The target is the lectin-like protein BA14k from Actinomycetes. Its site for this binder is a patchwork of loops, strands and helices, offering aromatic side chains, arginines and stretches of backbone open to hydrogen bonding.

Target sequence: MAAGALLGITGAVASTSPASAATGSVSMQAACDNQYPGQGRVARIRTWNAFGWKCVTGVVPVADGPIDVSRQCRTQYRNPSAYSAYRNYSDPYSWYCVF

The starting design is a 94-residue minibinder: QNHSYYFGGSGSMKKARKYIIDLLKENEDKMKKYKKAAKKVIKMISKSDELLEAFLDVFQTIMASAVIESDEEKVALLVKVIEEFFEYLKKKLQ

The predicted pose of the binder on its target:
Amino acid sequence: MAAGALLGITGAVASTSPASAATGSVSMQAACDNQYPGQGRVARIRTWNAFGWKCVTGVVPVADGPIDVSRQCRTQYRNPSAYSAYRNYSDPYSWYCVF
Amino acid sequence: QNHSYYFGGSGSMKKARKYIIDLLKENEDKMKKYKKAAKKVIKMISKSDELLEAFLDVFQTIMASAVIESDEEKVALLVKVIEEFFEYLKKKLQ
């Protein structure tokens, strides 16, 4: 089943499958804040695709930090089994959490 | 010419422009009194890489912090982006 970025679609349909999982959006800024605490990094897209996200500290790209989206999913939804996925490699806003 | 935190290369700019325009068009009717502003933003970012970069800076700042749980929240955030974008432009003219 294709997972949407909209919680309403997934959350509004009662699942009869025991393996069914909820989905939700993910905050990339929160991921940066959690991975690099106290550093004031901002989440930015350096390249327009799903893997173009970086935690940026200045204009110099060498200082960029990667984003661990699955880690953020586990923190954001307080679920150690949560993981991240994206619907479309070409769309950096297509990330979501499965939890 | 990328002094911002955004892209090198025209491929990423082209994809970002399309994404933003499609998003604004899909939601402009839901923005109520901000529908005209959304149409104006679409015109502006269609014609200018500089304006697209400025809009994207505001857009990414707001959307990167968001956890969107409803269509209403999405629309409200888009309205906020439009408001902040025009405030940014107003500051630049001072």

Every structure and binding outcome here comes from computation, not experiment.

At the start, S12, K15, A16 and Y19 in the binder's first helix gather around the target's W48. The binder's third helix meets target R44, I45, W48 and Y93, while its end and the following loop hydrogen bond to the target between S25 and Q29. Each mutant is made from the best design so far, the working design, and compared with it.

The first mutant changes S to L at position 65, where the third-helix serine only grazes target S27 and Q29. This is a predicted loss for binding. Leucine rests against Q29, but binder A64 loses its backbone hydrogen bond with target M28, and binder Y5 leaves target R44. The larger side chain may disturb the close backbone fit next door.

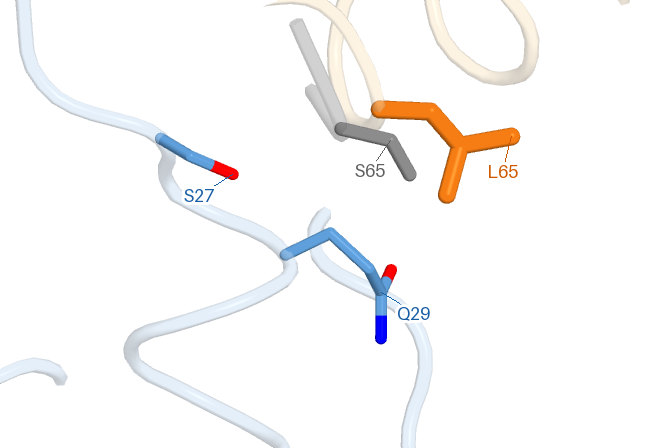
S to L at position 65 beside target S27 and Q29, with the old side chain gray, the new one orange and target residues blue. The close-ups each come from a single predicted structure, whose polar contacts are dashed; the text goes by what most predictions agree on, which may be fewer bonds.

Next is D to E at position 57, a third-helix aspartate that forms a salt bridge with target R44. In predicted binding, the mutant is on par with the working design, which keeps its aspartate. Glutamate makes the same bridge, suggesting that the flexible arginine can accommodate a longer acid.

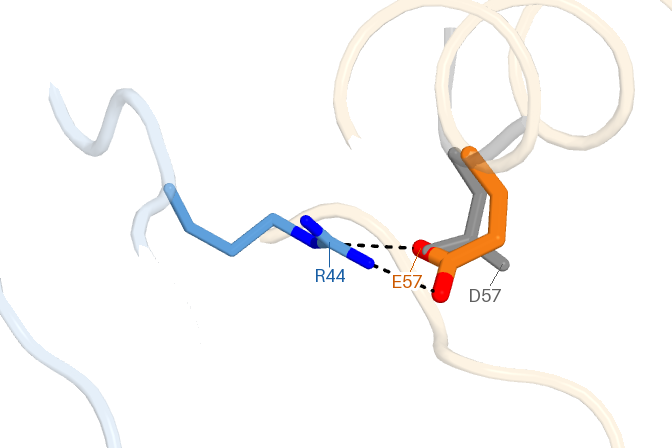
D to E at position 57, with target R44.

A to T at position 64 alters a third-helix residue whose backbone hydrogen bonds to target S27, M28 and Q29. The mutation hurts computed binding. Threonine contacts target A43 and W53 and hydrogen bonds to Y93, but the binder shifts, losing the bond from its I68 to target S25 and the packing of its S12 against target W48. A branched side chain probably needs more room than the original arrangement allows.

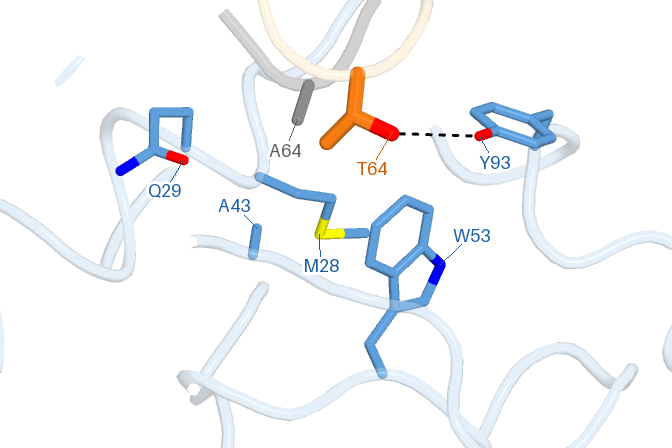
A to T at position 64, among target M28, Q29, A43, W53 and Y93.

A double mutant combines L to I at position 56 with S to D at position 65. Both are in the third helix, where the leucine lies against target W48 and the serine brushes target S27 and Q29. Modelled engagement with the target is reduced. D65 contacts Q29 and makes a backbone hydrogen bond to S27, while I56 has no steady partner. Losing the tryptophan contact is a plausible cause, though the two effects cannot be separated.

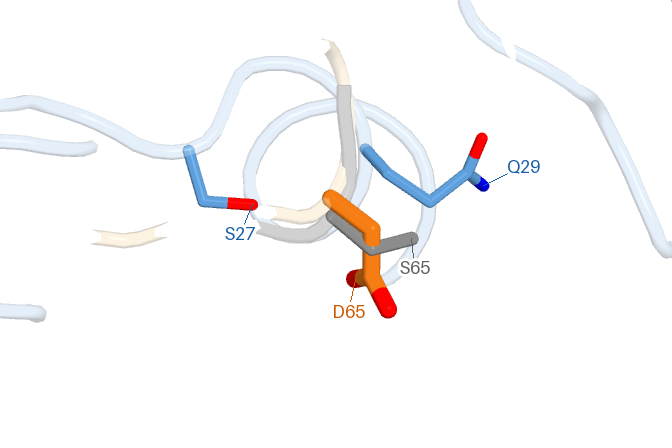
S to D at position 65, with target S27 and Q29.

In the first helix, S to D at position 12 replaces a serine that touches target W48 and hydrogen bonds to its backbone. Here the predicted affinity climbs. Aspartate keeps both interactions and also reaches target T47, so broader coverage of this loop may explain the gain. D12 joins the working design.

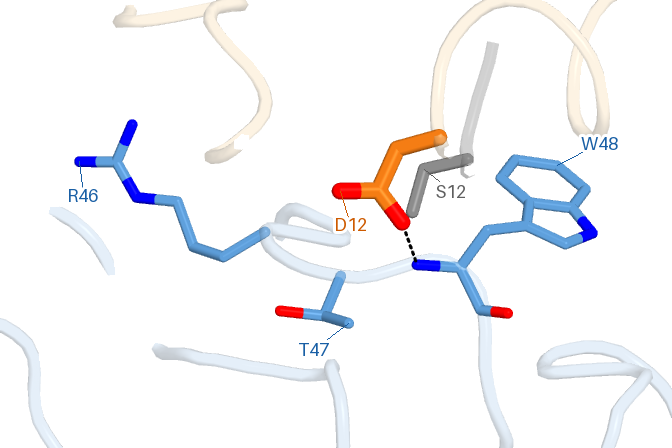
S to D at position 12, beside target R46, T47 and W48.

D to N at position 57 swaps the acid paired with target R44 for an amide of similar size. This is expected to weaken the interaction. Asparagine still hydrogen bonds to R44 but cannot form a salt bridge, which points to the charge itself as valuable.

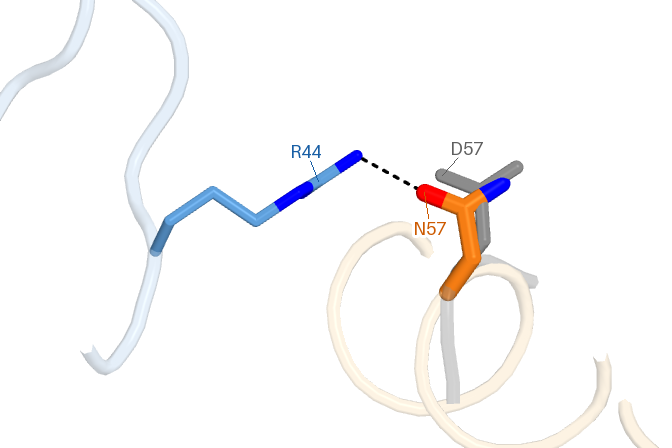
D to N at position 57, with target R44.

The next mutant pairs H to V at position 3 with Q to Y at position 60. The histidine, in a loop, contacts target V42; the glutamine, in the third helix, lies along target R44 and I45 and hydrogen bonds to the I45 backbone. The pair is a large predicted loss for binding. The binder can no longer be placed reliably, so its new contacts are unknown. Removing glutamine's hydrogen bond is a suspect, but either mutation could contribute.

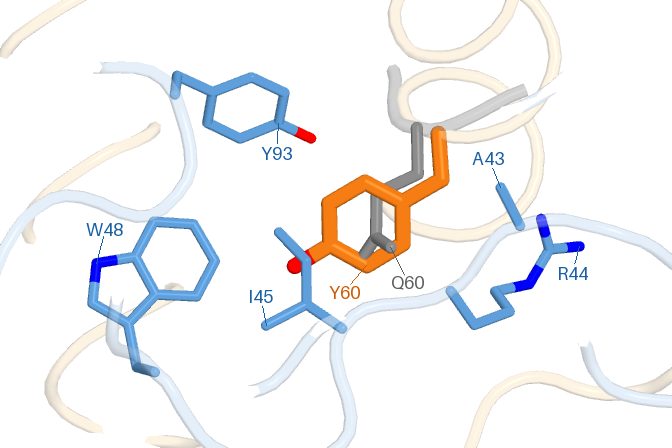
Q to Y at position 60, among target A43, R44, I45, W48 and Y93.

Q to W at position 60 changes only that glutamine, the partner of target R44 and I45. As modelled, this binder is far inferior to the working design, and its position on the target is uncertain. Replacing Q60 is therefore enough to do the damage. A bulky ring probably cannot fit where the slender amide reaches the target's backbone.

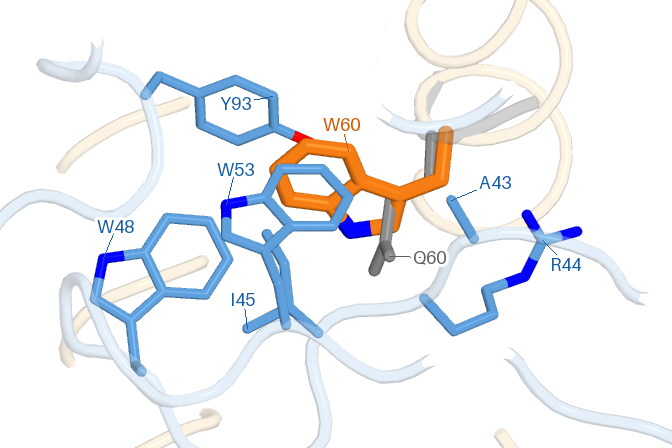
Q to W at position 60, laid onto the earlier design's pose, with target R44, I45, W48, W53 and Y93.

D to S at position 57 puts a short, neutral side chain in place of the salt bridge to target R44. The change hurts predicted binding. Serine hardly reaches the arginine. With glutamate tolerated and both neutral replacements disfavored, negative charge looks like the requirement here.

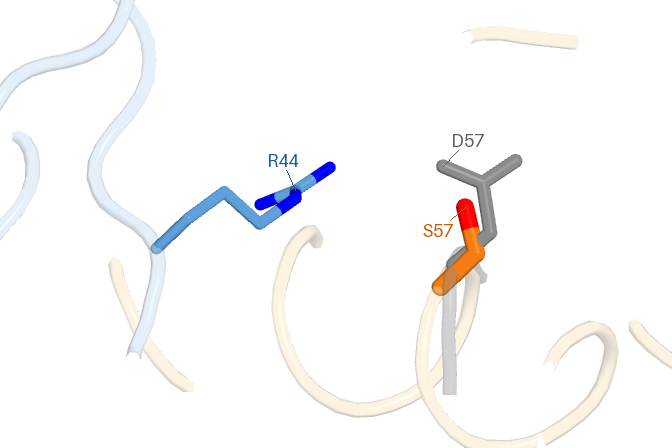
D to S at position 57, with target R44.

A to I at position 64 replaces an alanine that, in the working design, nestles against target W53 while its backbone bonds to target S27, M28 and Q29. Computed engagement is sharply reduced, and no dependable bound arrangement emerges. Like threonine, isoleucine branches close to the backbone, and it likely crowds this tight spot.

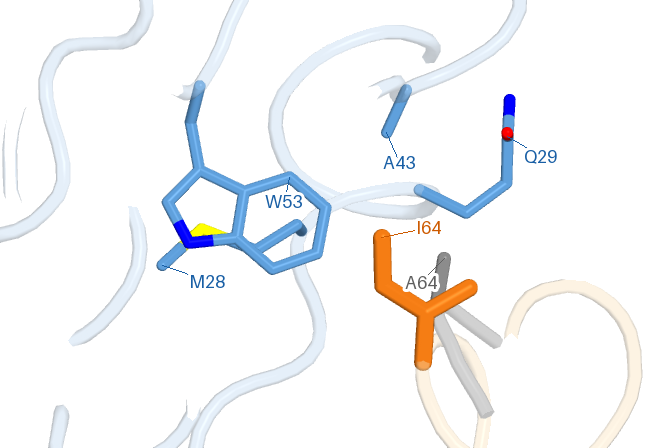
A to I at position 64, among target M28, Q29, A43 and W53.

S to Y at position 4 comes together with D to T at position 12. The loop serine skims target R44 and R46, while the aspartate contacts target T47 and W48 and bonds to the W48 backbone. Predicted affinity slips. Y4 finds target V42, T57 and G58, and T12 stays against T47 and W48 but lacks the hydrogen bond. That missing bond may outweigh the added contacts, although the tyrosine could also be responsible.

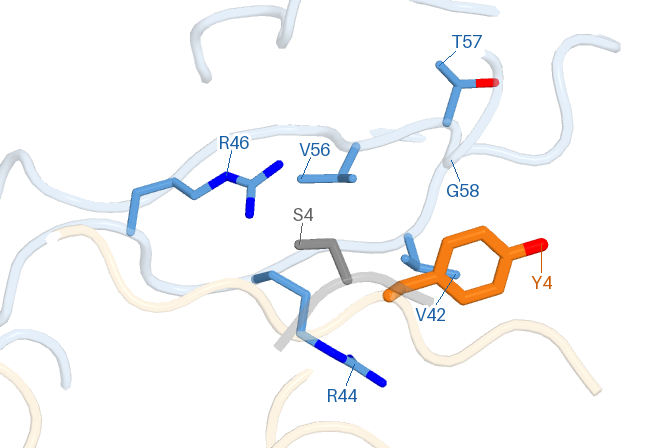
S to Y at position 4, with target V42, R44, R46, V56, T57 and G58.

A to W at position 16 enlarges a first-helix residue that sits directly against target W48. The mutation greatly weakens the modelled interaction, leaving no trustworthy placement for the binder. Alanine presumably leaves room for the target's tryptophan to settle against the helix, and a second tryptophan would fill that space.

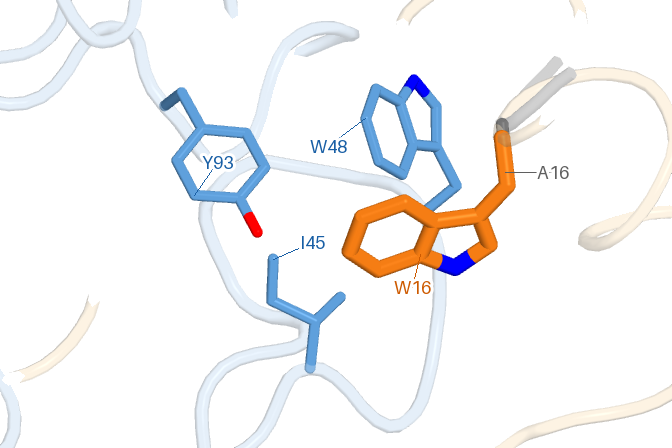
A to W at position 16, with target I45, W48 and Y93.

D to Y at position 12 exchanges the aspartate on target T47 and W48 for an aromatic residue. This is a predicted gain for binding. Tyrosine spans target I45, R46, T47 and W48 and hydrogen bonds to the I45 backbone. The binder shifts, and its F7 gives up contact with I45 and W48. Position 12 seems to reward broad contact combined with a bond to the target's backbone, with no need for a charge. Y12 is carried forward.

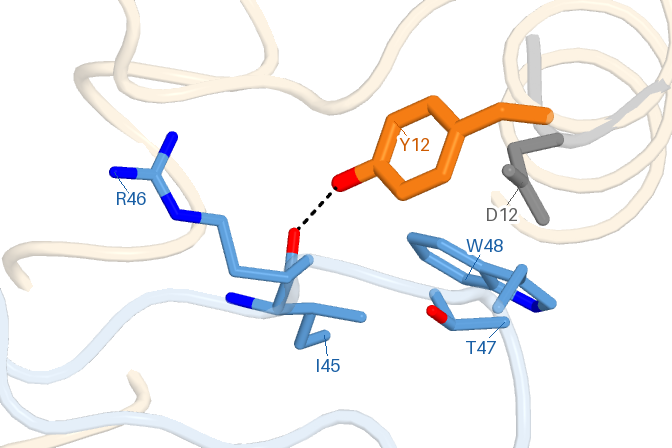
D to Y at position 12, alongside target I45, R46, T47 and W48.

Another double mutant makes Q to V at position 60 and A to M at position 64. The glutamine bonds to the backbone of target I45, and the alanine meets target S27 through Q29 and W53. In computed binding, the result falls far below the working design, with no reliable complex to inspect. Valine lacks the amide and methionine demands extra space, so either or both could be at fault.

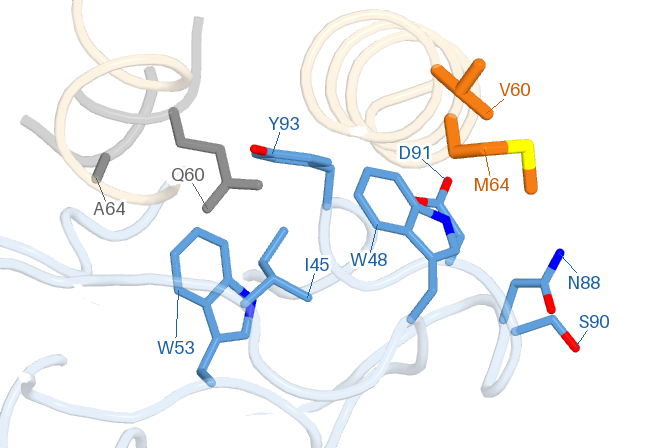
Q to V at position 60 and A to M at position 64, laid onto the earlier design's pose, near target I45, W48, W53, D91 and Y93.

A to W at position 66 falls in the loop after the third helix, where alanine lightly touches target V26 and S27. It badly hurts predicted binding. For all its size, tryptophan makes only glancing contact with target S25, V26, Y93 and W95. The binder moves and its I68 loses the backbone hydrogen bond to S25, suggesting that the ring displaces the loop without finding a pocket.

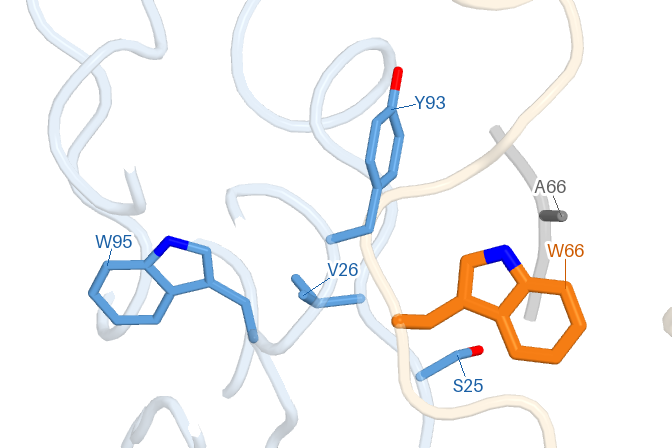
A to W at position 66, with the old binder laid onto the new pose, near target S25, V26, Y93 and W95.

F to Y at position 7 is paired with L to V at position 23. The loop phenylalanine now only brushes target R46, and the first-helix leucine has no stable contact with the target. Predicted engagement improves, and both mutations enter the working design. The binder shifts, yet neither new residue steadily touches the target. The contacts do not explain this gain, and neither mutation can take the credit alone.

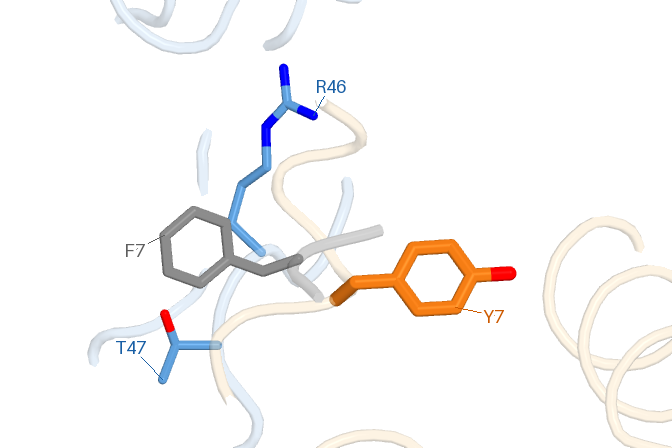
F to Y at position 7, with target R46 and T47.

F to P at position 59 replaces a third-helix ring that leans on target Y93. Expected affinity drops steeply, and the binder has no well-defined position. Proline removes the aromatic contact and also lacks the backbone hydrogen that helices use for bonding, so it may distort the segment carrying binder D57, Q60 and A64.

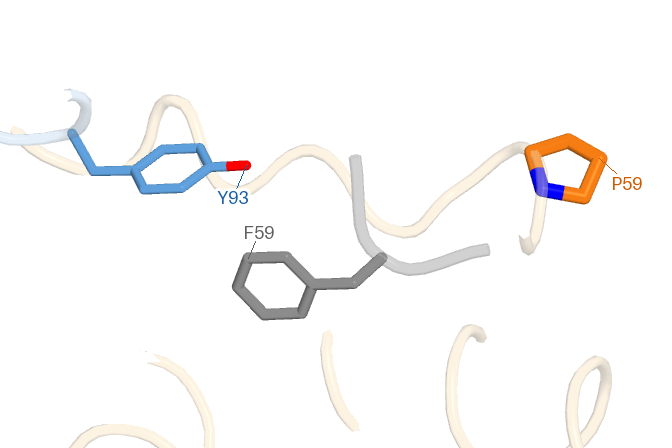
F to P at position 59, laid onto the earlier design's pose, with target Y93.

A to G at position 16 removes the methyl group resting on target W48. This is predicted to weaken the interaction greatly. Glycine scarcely touches W48, and binder Y12 loses contact with target T47. New hydrogen bonds from binder Y12 to target W48 and binder Y19 to target D91 do not compensate, nor does contact between binder M63 and target Y93. Glycine probably leaves a gap and loosens the helix, making alanine the best fit of the sizes tried.

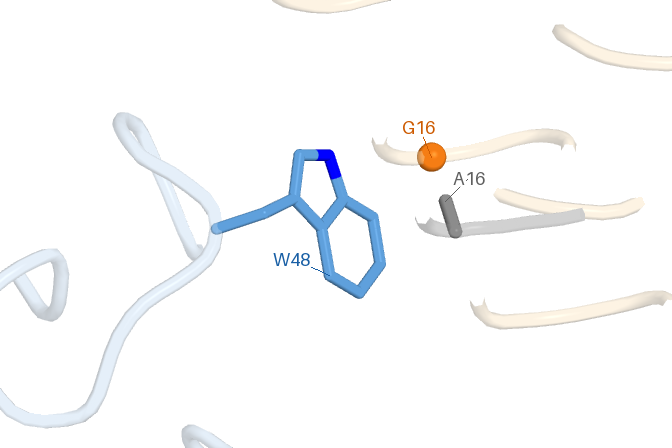
A to G at position 16, with target W48.

The best design overall carries F to Y at position 7, S to Y at position 12 (by way of D) and L to V at position 23. Its predicted binding is far better than the starting design's, and its interface is modelled with confidence.

Final sequence: QNHSYYYGGSGYMKKARKYIIDVLKENEDKMKKYKKAAKKVIKMISKSDELLEAFLDVFQTIMASAVIESDEEKVALLVKVIEEFFEYLKKKLQ

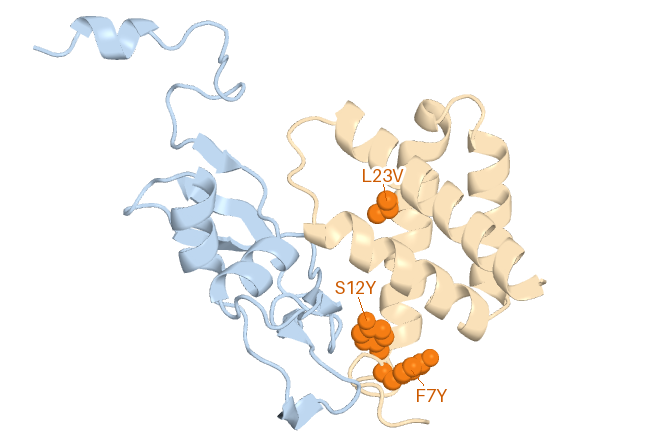
The final complex, with the target pale blue, the binder pale orange and the side chains that differ from the start as orange spheres.

The predictions favor a binder that cradles target W48 with K15, A16, Y19 and L56, keeping alanine at position 16 in preference to either glycine or tryptophan. At position 12 they favor tyrosine, which covers target I45 through W48 and hydrogen bonds to the backbone. Tyrosine at 7 and valine at 23 are favored as a pair, for reasons that remain unclear.

Along the third helix, the preferred binder has an acid at 57 for target R44, supported by a hydrogen bond from T61, plus phenylalanine at 59 against target Y93 and glutamine at 60 for the backbone of target I45. Small residues at 64, 65 and 66 appear to let the binder's backbone, including that of I68, bond to the target between S25 and Q29. The changes to avoid, by these predictions, are neutralizing position 57, putting proline at 59, trading the glutamine at 60 for a ring, and adding bulk at 16 or 64 through 66, where small side chains seem to let the two proteins draw close.